Substitutions in a helical minibinder against shikimate kinase

The site on shikimate kinase considered here mixes charged and nonpolar chemistry. Arginine and lysine side chains lie among methionines, leucines and exposed loop backbone, so a binder must cover hydrophobic surface while accommodating polar groups that would otherwise be solvated by water.

Target sequence: MAEGTVHKGLILHKTIVFVGMMGAGKTAVGRTLAAQLGVMFRDSDHEIEEAANMTIAEIFARDGEPFFRRKESQVIERLLEGKPGVLSTGGGAFLSADNRQMISRMGVSVWLDADLDLLWERVRHKDTRPLLRTPDPKGTLRQLYEARVPVYAQADVAVPSAPGLSLDQMAKRVKAALLDNRPDVLEKVE

Starting binder sequence: MSDDEDQMFELYEVLSTANYLKYEMEKSKPGSPEYKKFKKQYKKAKKKYKQYKAIRKEMRAQR

Predicted structure:
């Protein structure tokens, strides 16, 4: 792994990988945290599309999910081998036990733990989401939540979300949790 | 990121959930409580994936 750079008295030794439900704020919190730490933010789904020169939809349609998952794992591994940064993953990436082990070994997985009601409040107003056009939108979200949360709970670190927290506050909570519990990942220097 | 990309990610989150549940069901001992739980969840997720796919197709046709 590449060595991290000191920024405002902090050094990141391993890439922080956000996992969690849609609506948990992985991308927004991840961008904010990356800025606070002075490191790069990357989105694994975007990186997969760049590597394949295809959209994820095209990959699934032509090559199927098993091919996509192999490509996803390769891209995540490559990103973990680079300079420490912040990585947002698609929700399905953490469903792979091999990916969970790889992320825990080479980086740190951080679950943005938002309960169902909070997730629902964050997604219910997005008219363009297919979720909202199902007969029972909150019930559909609950089904995904119930299937996925037991897997996300296997993350190295869980950071609870709550109503009313800003992106800066959430990023500070992630930073504090890592400083307190994972000094091998995020270290205060001086 | 565009609305189409957000909609596609949502569809593939549902698909990946269904496939994960199928994998766990098939890995579980037949007749076990785990097998029965994953089978029930898989059937629901598969039905939702079909609904999502149809909705996504309709939403694309309207653009």

The 63-residue binder was modelled with its first helix supplying most of the interface and its second lying mainly against the target stretch from T128 to Q143. All structures were predicted, and every effect on binding described here was computed rather than measured. Each design was compared with the parent sequence, meaning the best binder up to that point. Substitutions always refer to the binder.

The first design was E13->F + K44->R. In the first helix, binder E13 had formed a salt bridge with target R148 and a hydrogen bond to the backbone of target G91, while K44, in the second helix, had rested against target Q143. Predicted affinity was far lower. The complex could not be modelled reliably, so the new contacts were unknown. Loss of the glutamate's polar interactions was a plausible cause, although the two substitutions were not separated here.

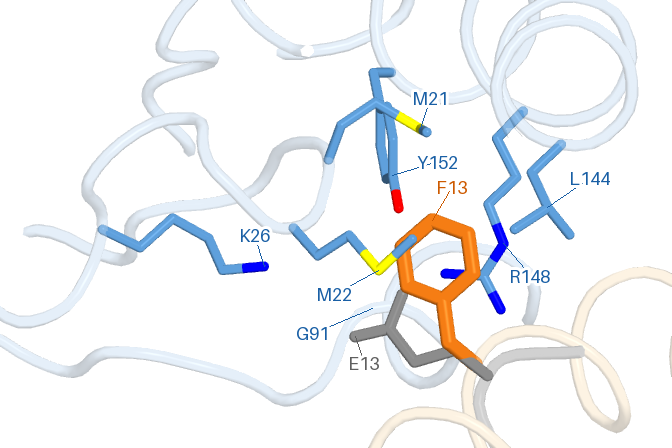
E13->F is overlaid on the parent pose, with the old side chain in gray, the new one in orange, and target residues including M21, M22, G91 and R148 in blue. Each close-up shows one of several predicted models, with close polar atoms joined by dashes; the text goes by what most predictions agree on, which may be fewer bonds.

The design E13->F + Y52->F paired the same replacement of the R148-bound glutamate with a change at binder Y52, whose ring had lain against target P130, L131, T134 and T140. The result was a large predicted loss. No dependable binding geometry emerged, and suspicion fell on F13 as the feature shared with the preceding design.

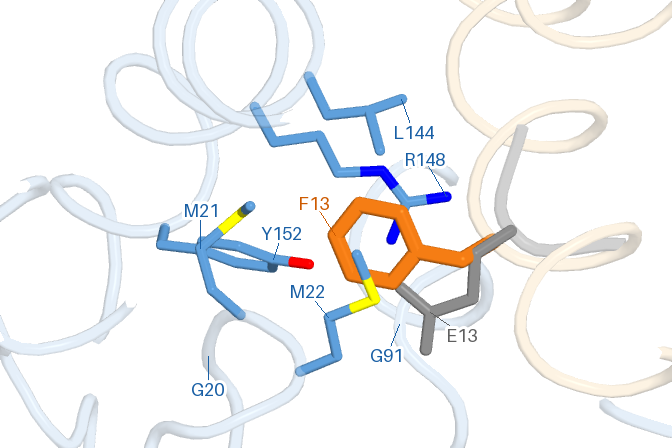
E13->F from the double substitution is superimposed on the parent pose near target M21, M22, L144 and R148.

In E10->I + L21->K, both changes lay in the first helix. Binder E10 had made a salt bridge with target R129, accepted a hydrogen bond from the L131 backbone and touched M22 and P130, while binder L21 had contacted target A147. This design was predicted to bind much worse, and its placement was uncertain. Isoleucine cannot reproduce either polar interaction, and lysine brings charge to a nonpolar contact, so either change could have been responsible.

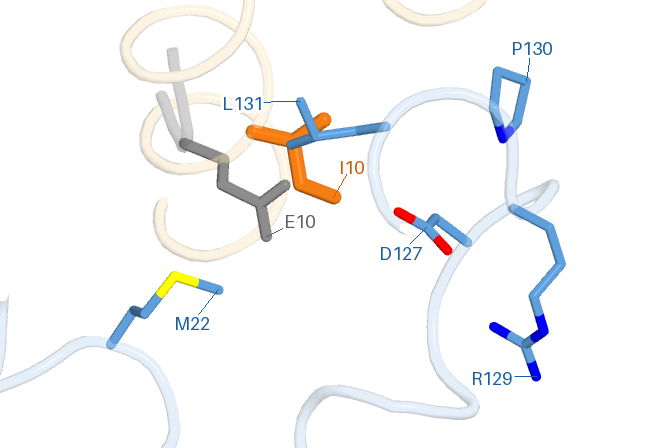
E10->I is shown with target M22, R129, P130 and L131.

Q7->M + N19->R replaced two amides of the first helix. Binder Q7 had leaned on target P130, and binder N19 had hydrogen-bonded to target E65. The pair was expected to reduce affinity greatly. Arginine might have seemed a natural partner for E65, but without a trustworthy model of the complex, the loss could be neither explained nor assigned to one position.

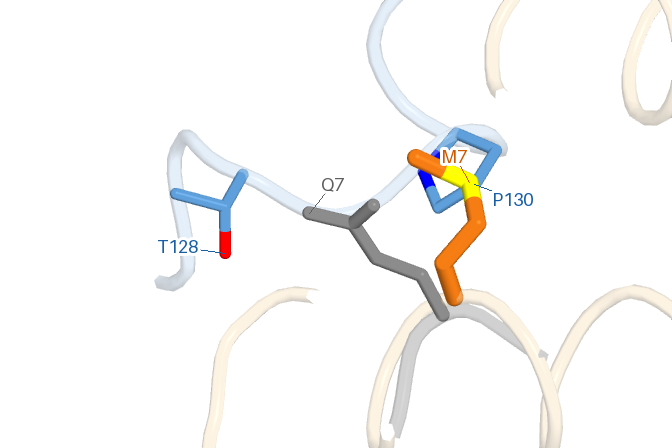
Q7->M appears beside target T128 and P130.

The single substitution S16->D altered a first-helix serine that had hydrogen-bonded to target R148. Predicted affinity was lower, and the new contacts could not be established. Aspartate can pair with arginine, but here the cost of partly burying a charge, perhaps within range of target E65, may have outweighed that attraction.

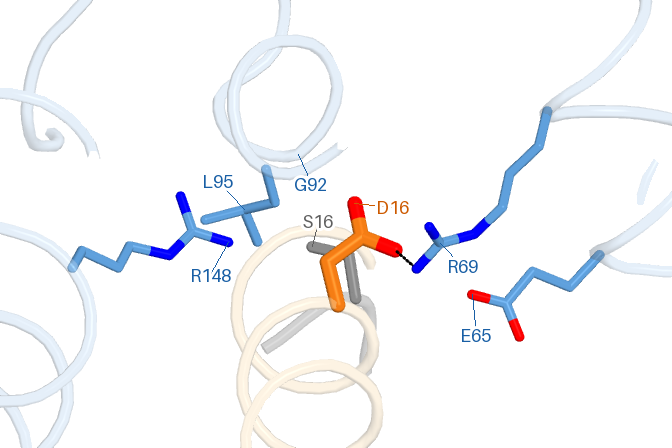
S16->D is shown among target E65, R69, G92, L95 and R148.

E13->F was then made alone, removing the carboxylate that had engaged target G91 and R148. A large predicted loss followed, again without a well-defined complex. This substitution was therefore sufficient to damage the modelled interface of the starting sequence, which presumably depended on the glutamate to hold its position.

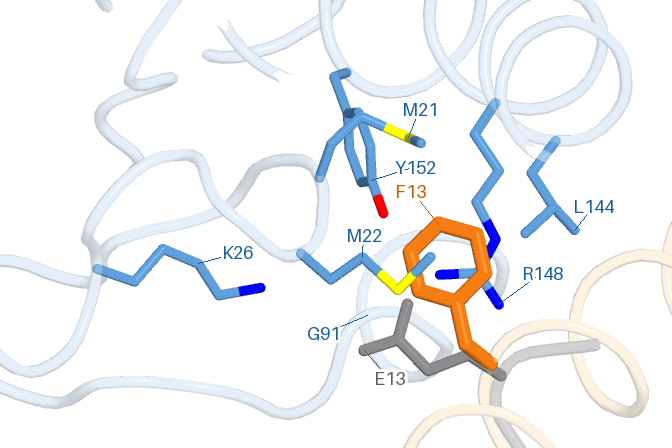
E13->F alone is laid onto the parent pose, surrounded by target M21, M22, G91, L144 and R148.

E10->R + A45->Q reversed the charge of the binder residue paired with target R129 and enlarged a second-helix alanine that had no persistent target contact. The design was predicted to bind far worse and could not be placed with confidence. Repulsion between the new arginine and target R129 was the likelier cause, though a contribution from binder Q45 was not excluded.

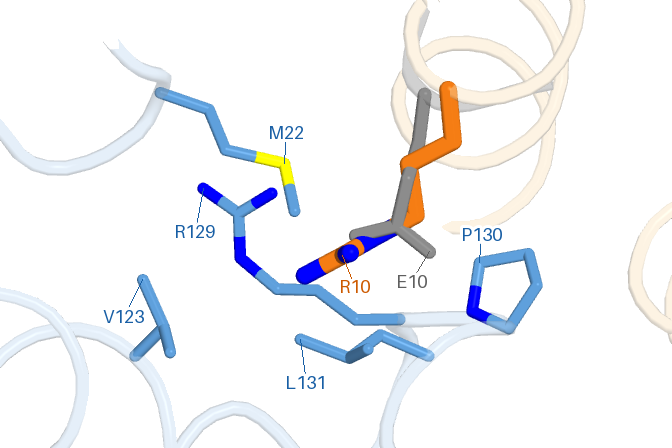
E10->R is overlaid on the parent pose next to target M22, R129, P130 and L131.

With S16->H, an imidazole ring replaced the small hydroxyl that had bonded to target R148. Predicted affinity fell sharply. No reliable arrangement was obtained, but a rigid ring may have been difficult to accommodate near target G92 and L95. The starting binder remained the parent sequence.

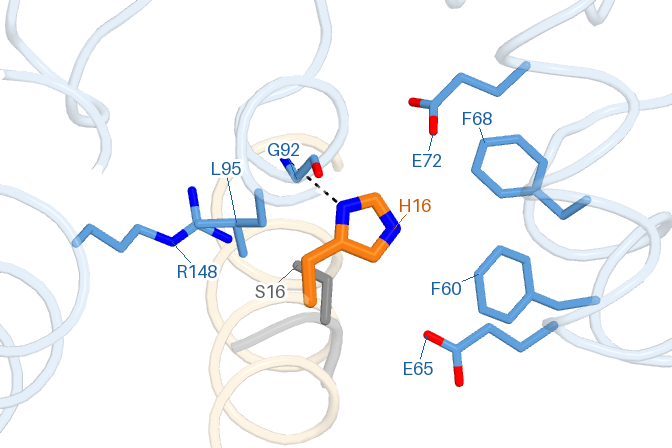
S16->H is drawn with target residues including F60, E65, G92, L95 and R148.

K44->R + Y52->F combined two conservative changes in the second helix, where the lysine had touched target Q143 and the tyrosine had covered target P130, L131, T134 and T140. This design was expected to enhance affinity, and it became the parent sequence. Binder F52 kept the tyrosine's partners, whereas R44 only grazed target Q143. Elsewhere, binder E13 gained contact with target M22, and binder Q51 with target T134. Removing a hydroxyl may have suited the largely nonpolar patch, but neither substitution was tested alone.

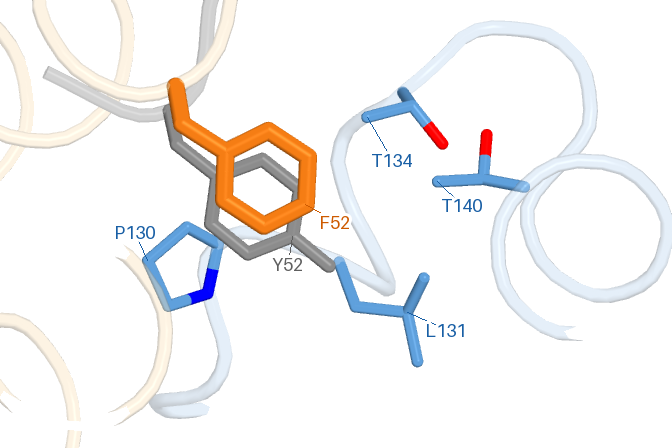
Y52->F is shown against target P130, L131, T134 and T140.

Q51->V shortened the second-helix glutamine that now lay against target T134. Predicted affinity was essentially unchanged, and the substitution was not retained. Valine made only marginal contact with target T134 and P135, suggesting that this peripheral position contributed little.

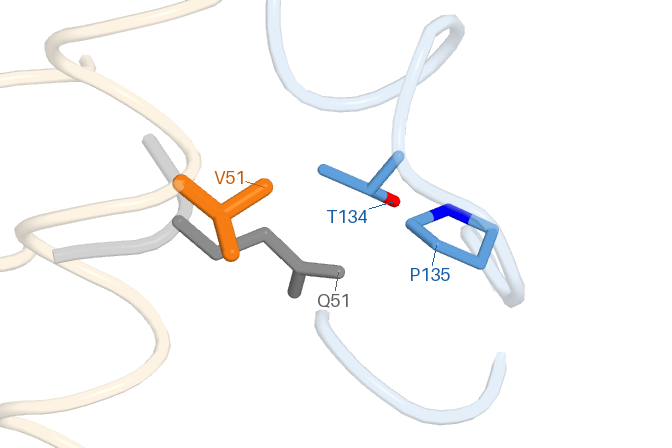
Q51->V appears with target T134 and P135.

Near the binder's amino terminus, D3->Y replaced an aspartate that had touched target T128. The design was predicted to bind about as well as the parent sequence, which was kept. Tyrosine still contacted T128, and binder D6 gained a hydrogen bond to that residue while binder M59 lost contact with it. Binder E13 also shifted its packing from target M22 to G91. These exchanges may have roughly cancelled.

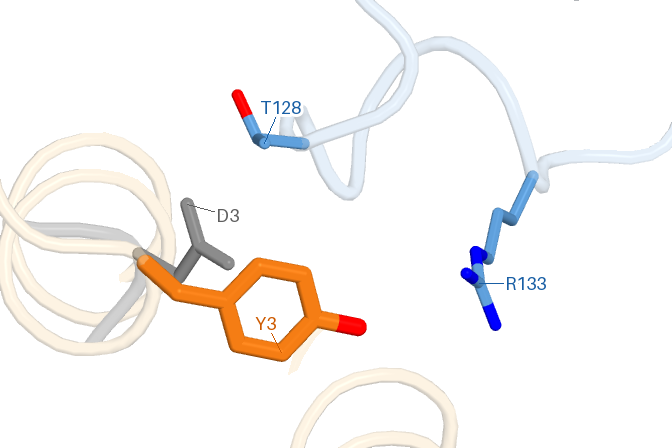
D3->Y is shown near target T128 and R133.

D6->N + L15->Y neutralized a first-helix aspartate that had formed a salt bridge with target K126 and enlarged a leucine that, in this parent, had touched target E65. There was no appreciable predicted gain or loss, and neither change was kept. Binder N6 had no stable partner, while Y15 reached both target F60 and E65. Binder F9 gained contact with target I56, binder S16 bonded to target R69, and binder E13 again moved from target M22 to G91. The added contacts may have offset the lost salt bridge, or both may have mattered little.

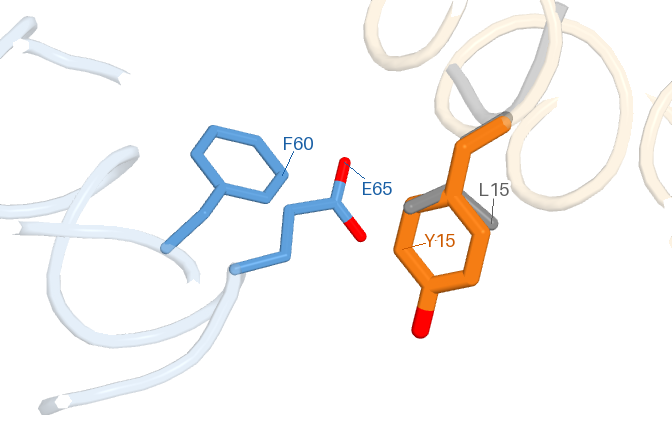
L15->Y is drawn beside target F60 and E65.

D6->L put a hydrophobic side chain in place of the same aspartate, the partner of target K126. Predicted affinity was much higher, and L6 joined R44 and F52 in the parent sequence. Leucine lay against target K126 and R129. Binder D3 took over the salt bridge to K126 and hydrogen-bonded to target T128, and binder E10 gained contact with target M22. Lysine and arginine carry their charges on long hydrocarbon stems, so the likely advantage was that leucine covered those stems while neighboring acids paired with the charged tips.

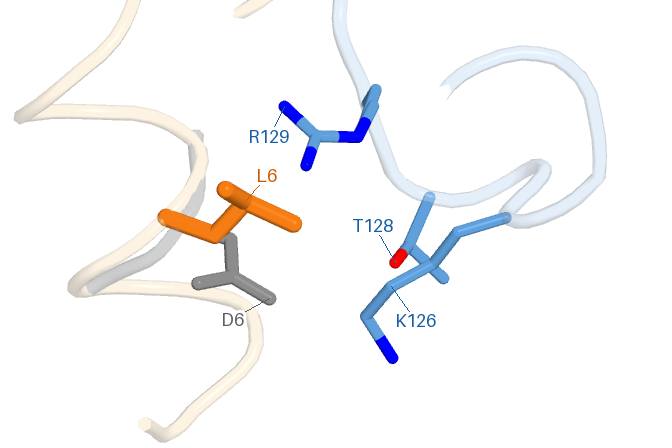
D6->L is shown with target K126, T128 and R129.

L6->T + I55->E made two hydrophobic residues polar: the leucine against target K126 and R129, and a second-helix isoleucine against target P130, R133 and T134. The outcome was a large predicted loss. Binder T6 touched target P130 instead, and E55 scarcely reached target R133 and T134. The contacts that binder D3 and E10 had acquired alongside L6 also disappeared. Poorer nonpolar coverage probably mattered, but the share of each position was unresolved.

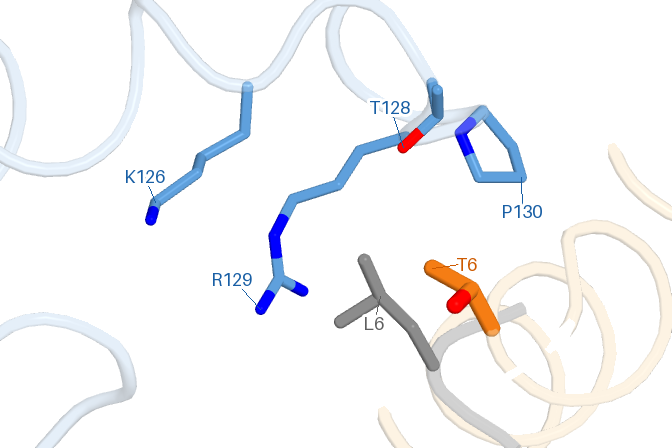
L6->T appears among target K126, T128, R129 and P130.

E10->K changed only the glutamate that had engaged the target's R129 side chain and L131 backbone. It was expected to reduce affinity severely, and no credible bound geometry was found. Lysine would repel the arginine and cannot accept a hydrogen bond from a backbone amide. Together with the isoleucine and arginine designs, this pointed to a need for a carboxylate at binder position 10.

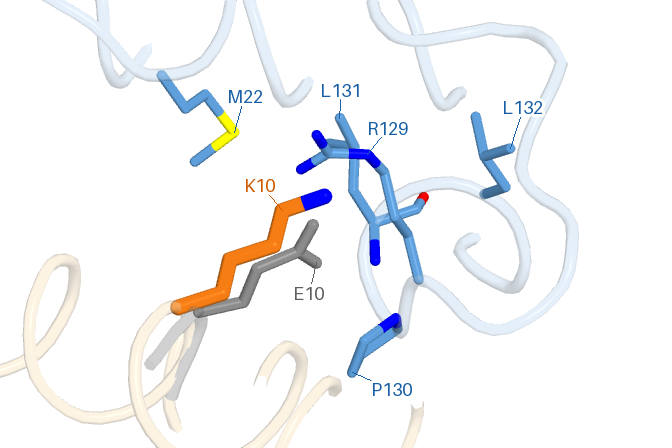
E10->K is superimposed on the parent pose with target M22, R129, P130, L131 and L132.

S16->Q lengthened the serine bonded to target R148 into a flexible, neutral amide. Predicted affinity stayed about level, so serine was retained. Glutamine gave up the hydrogen bond and rested against target G92. That bond thus appeared dispensable here, and the earlier losses with aspartate and histidine may have reflected charge and shape, although those designs had a different parent.

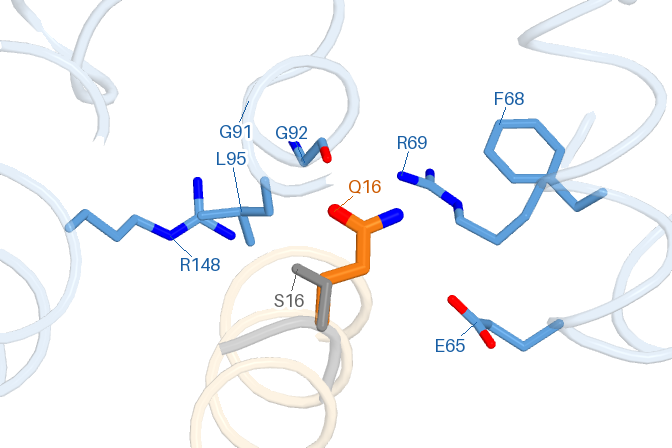
S16->Q is shown with target residues including G91, G92, L95 and R148.

E13->F was next applied to the parent sequence carrying L6, R44 and F52, in which the glutamate had touched target M22 and formed a salt bridge with target R148. The design was predicted to bind better and became the parent sequence. The ring settled among target M21, M22, G91, L144 and R148, its backbone kept a hydrogen bond to R148, and binder F9 gained contact with target G91. The same substitution had caused a large predicted loss in the starting sequence, even when accompanied by R44 or F52 individually. One interpretation was that anchoring elsewhere now held the helix in place, allowing a salt bridge to be traded for more extensive hydrophobic burial.

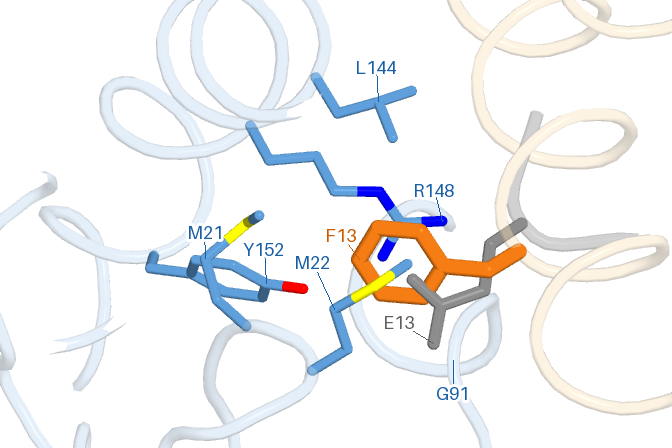
E13->F is drawn among target M21, M22, G91, L144, R148 and Y152.

N19->K placed a positive charge where the binder's asparagine had hydrogen-bonded to target E65. Predicted affinity was about the same, and asparagine was kept. Lysine lay against E65 and formed a salt bridge with it, but binder L15 lost contact with target F60. The new ion pair may have been worth little more than the interactions it displaced.

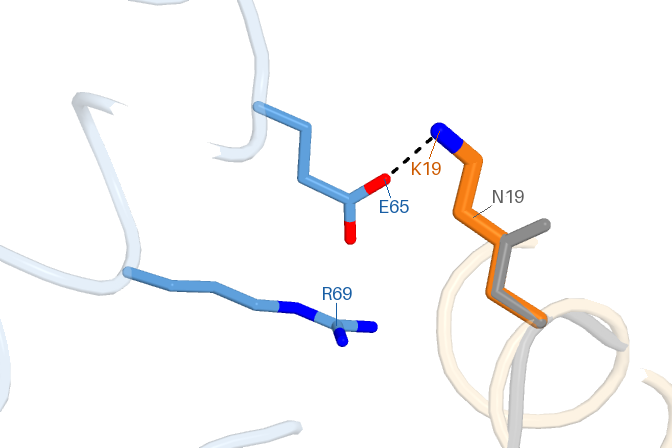
N19->K is shown beside target E65 and R69.

The best design overall carried D6->L + E13->F + K44->R + Y52->F. It was predicted to bind far better than the starting sequence, and its interface was modelled with confidence.

Final binder sequence: MSDDELQMFELYFVLSTANYLKYEMEKSKPGSPEYKKFKKQYKRAKKKYKQFKAIRKEMRAQR

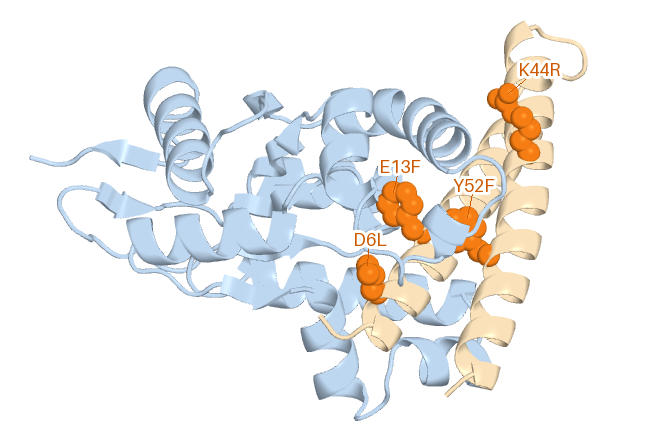
The whole final complex is shown with the target in pale blue, the binder in pale orange, and the side chains that differ from the start as orange spheres.

Taken together, the predictions favored a binder that met the target's K126 to L131 segment with both acidic and hydrophobic side chains. Binder E10 paired with target R129 and the L131 backbone, binder D3 paired with target K126, and leucine at position 6 covered the two basic side chains. At binder position 13, phenylalanine was preferred for the pocket around target M21, M22 and L144, but only once L6, R44 and F52 were present, with glutamate favored in the starting background. On the second helix, F52 and I55 supplied nonpolar contact around target P130 and T134, although neither contribution was isolated.

The predictions also favored a small or flexible neutral residue at binder position 16, and were largely indifferent to Y3, Y15 (tested with N6), K19 and V51. They argued against hydrophobic or positive residues at position 10, aspartate or histidine at 16, the pairing of M7 with R19, and polar replacements at 6 and 55 together. They also cautioned against giving up the salt bridge at position 13 before the rest of the interface could support the exchange.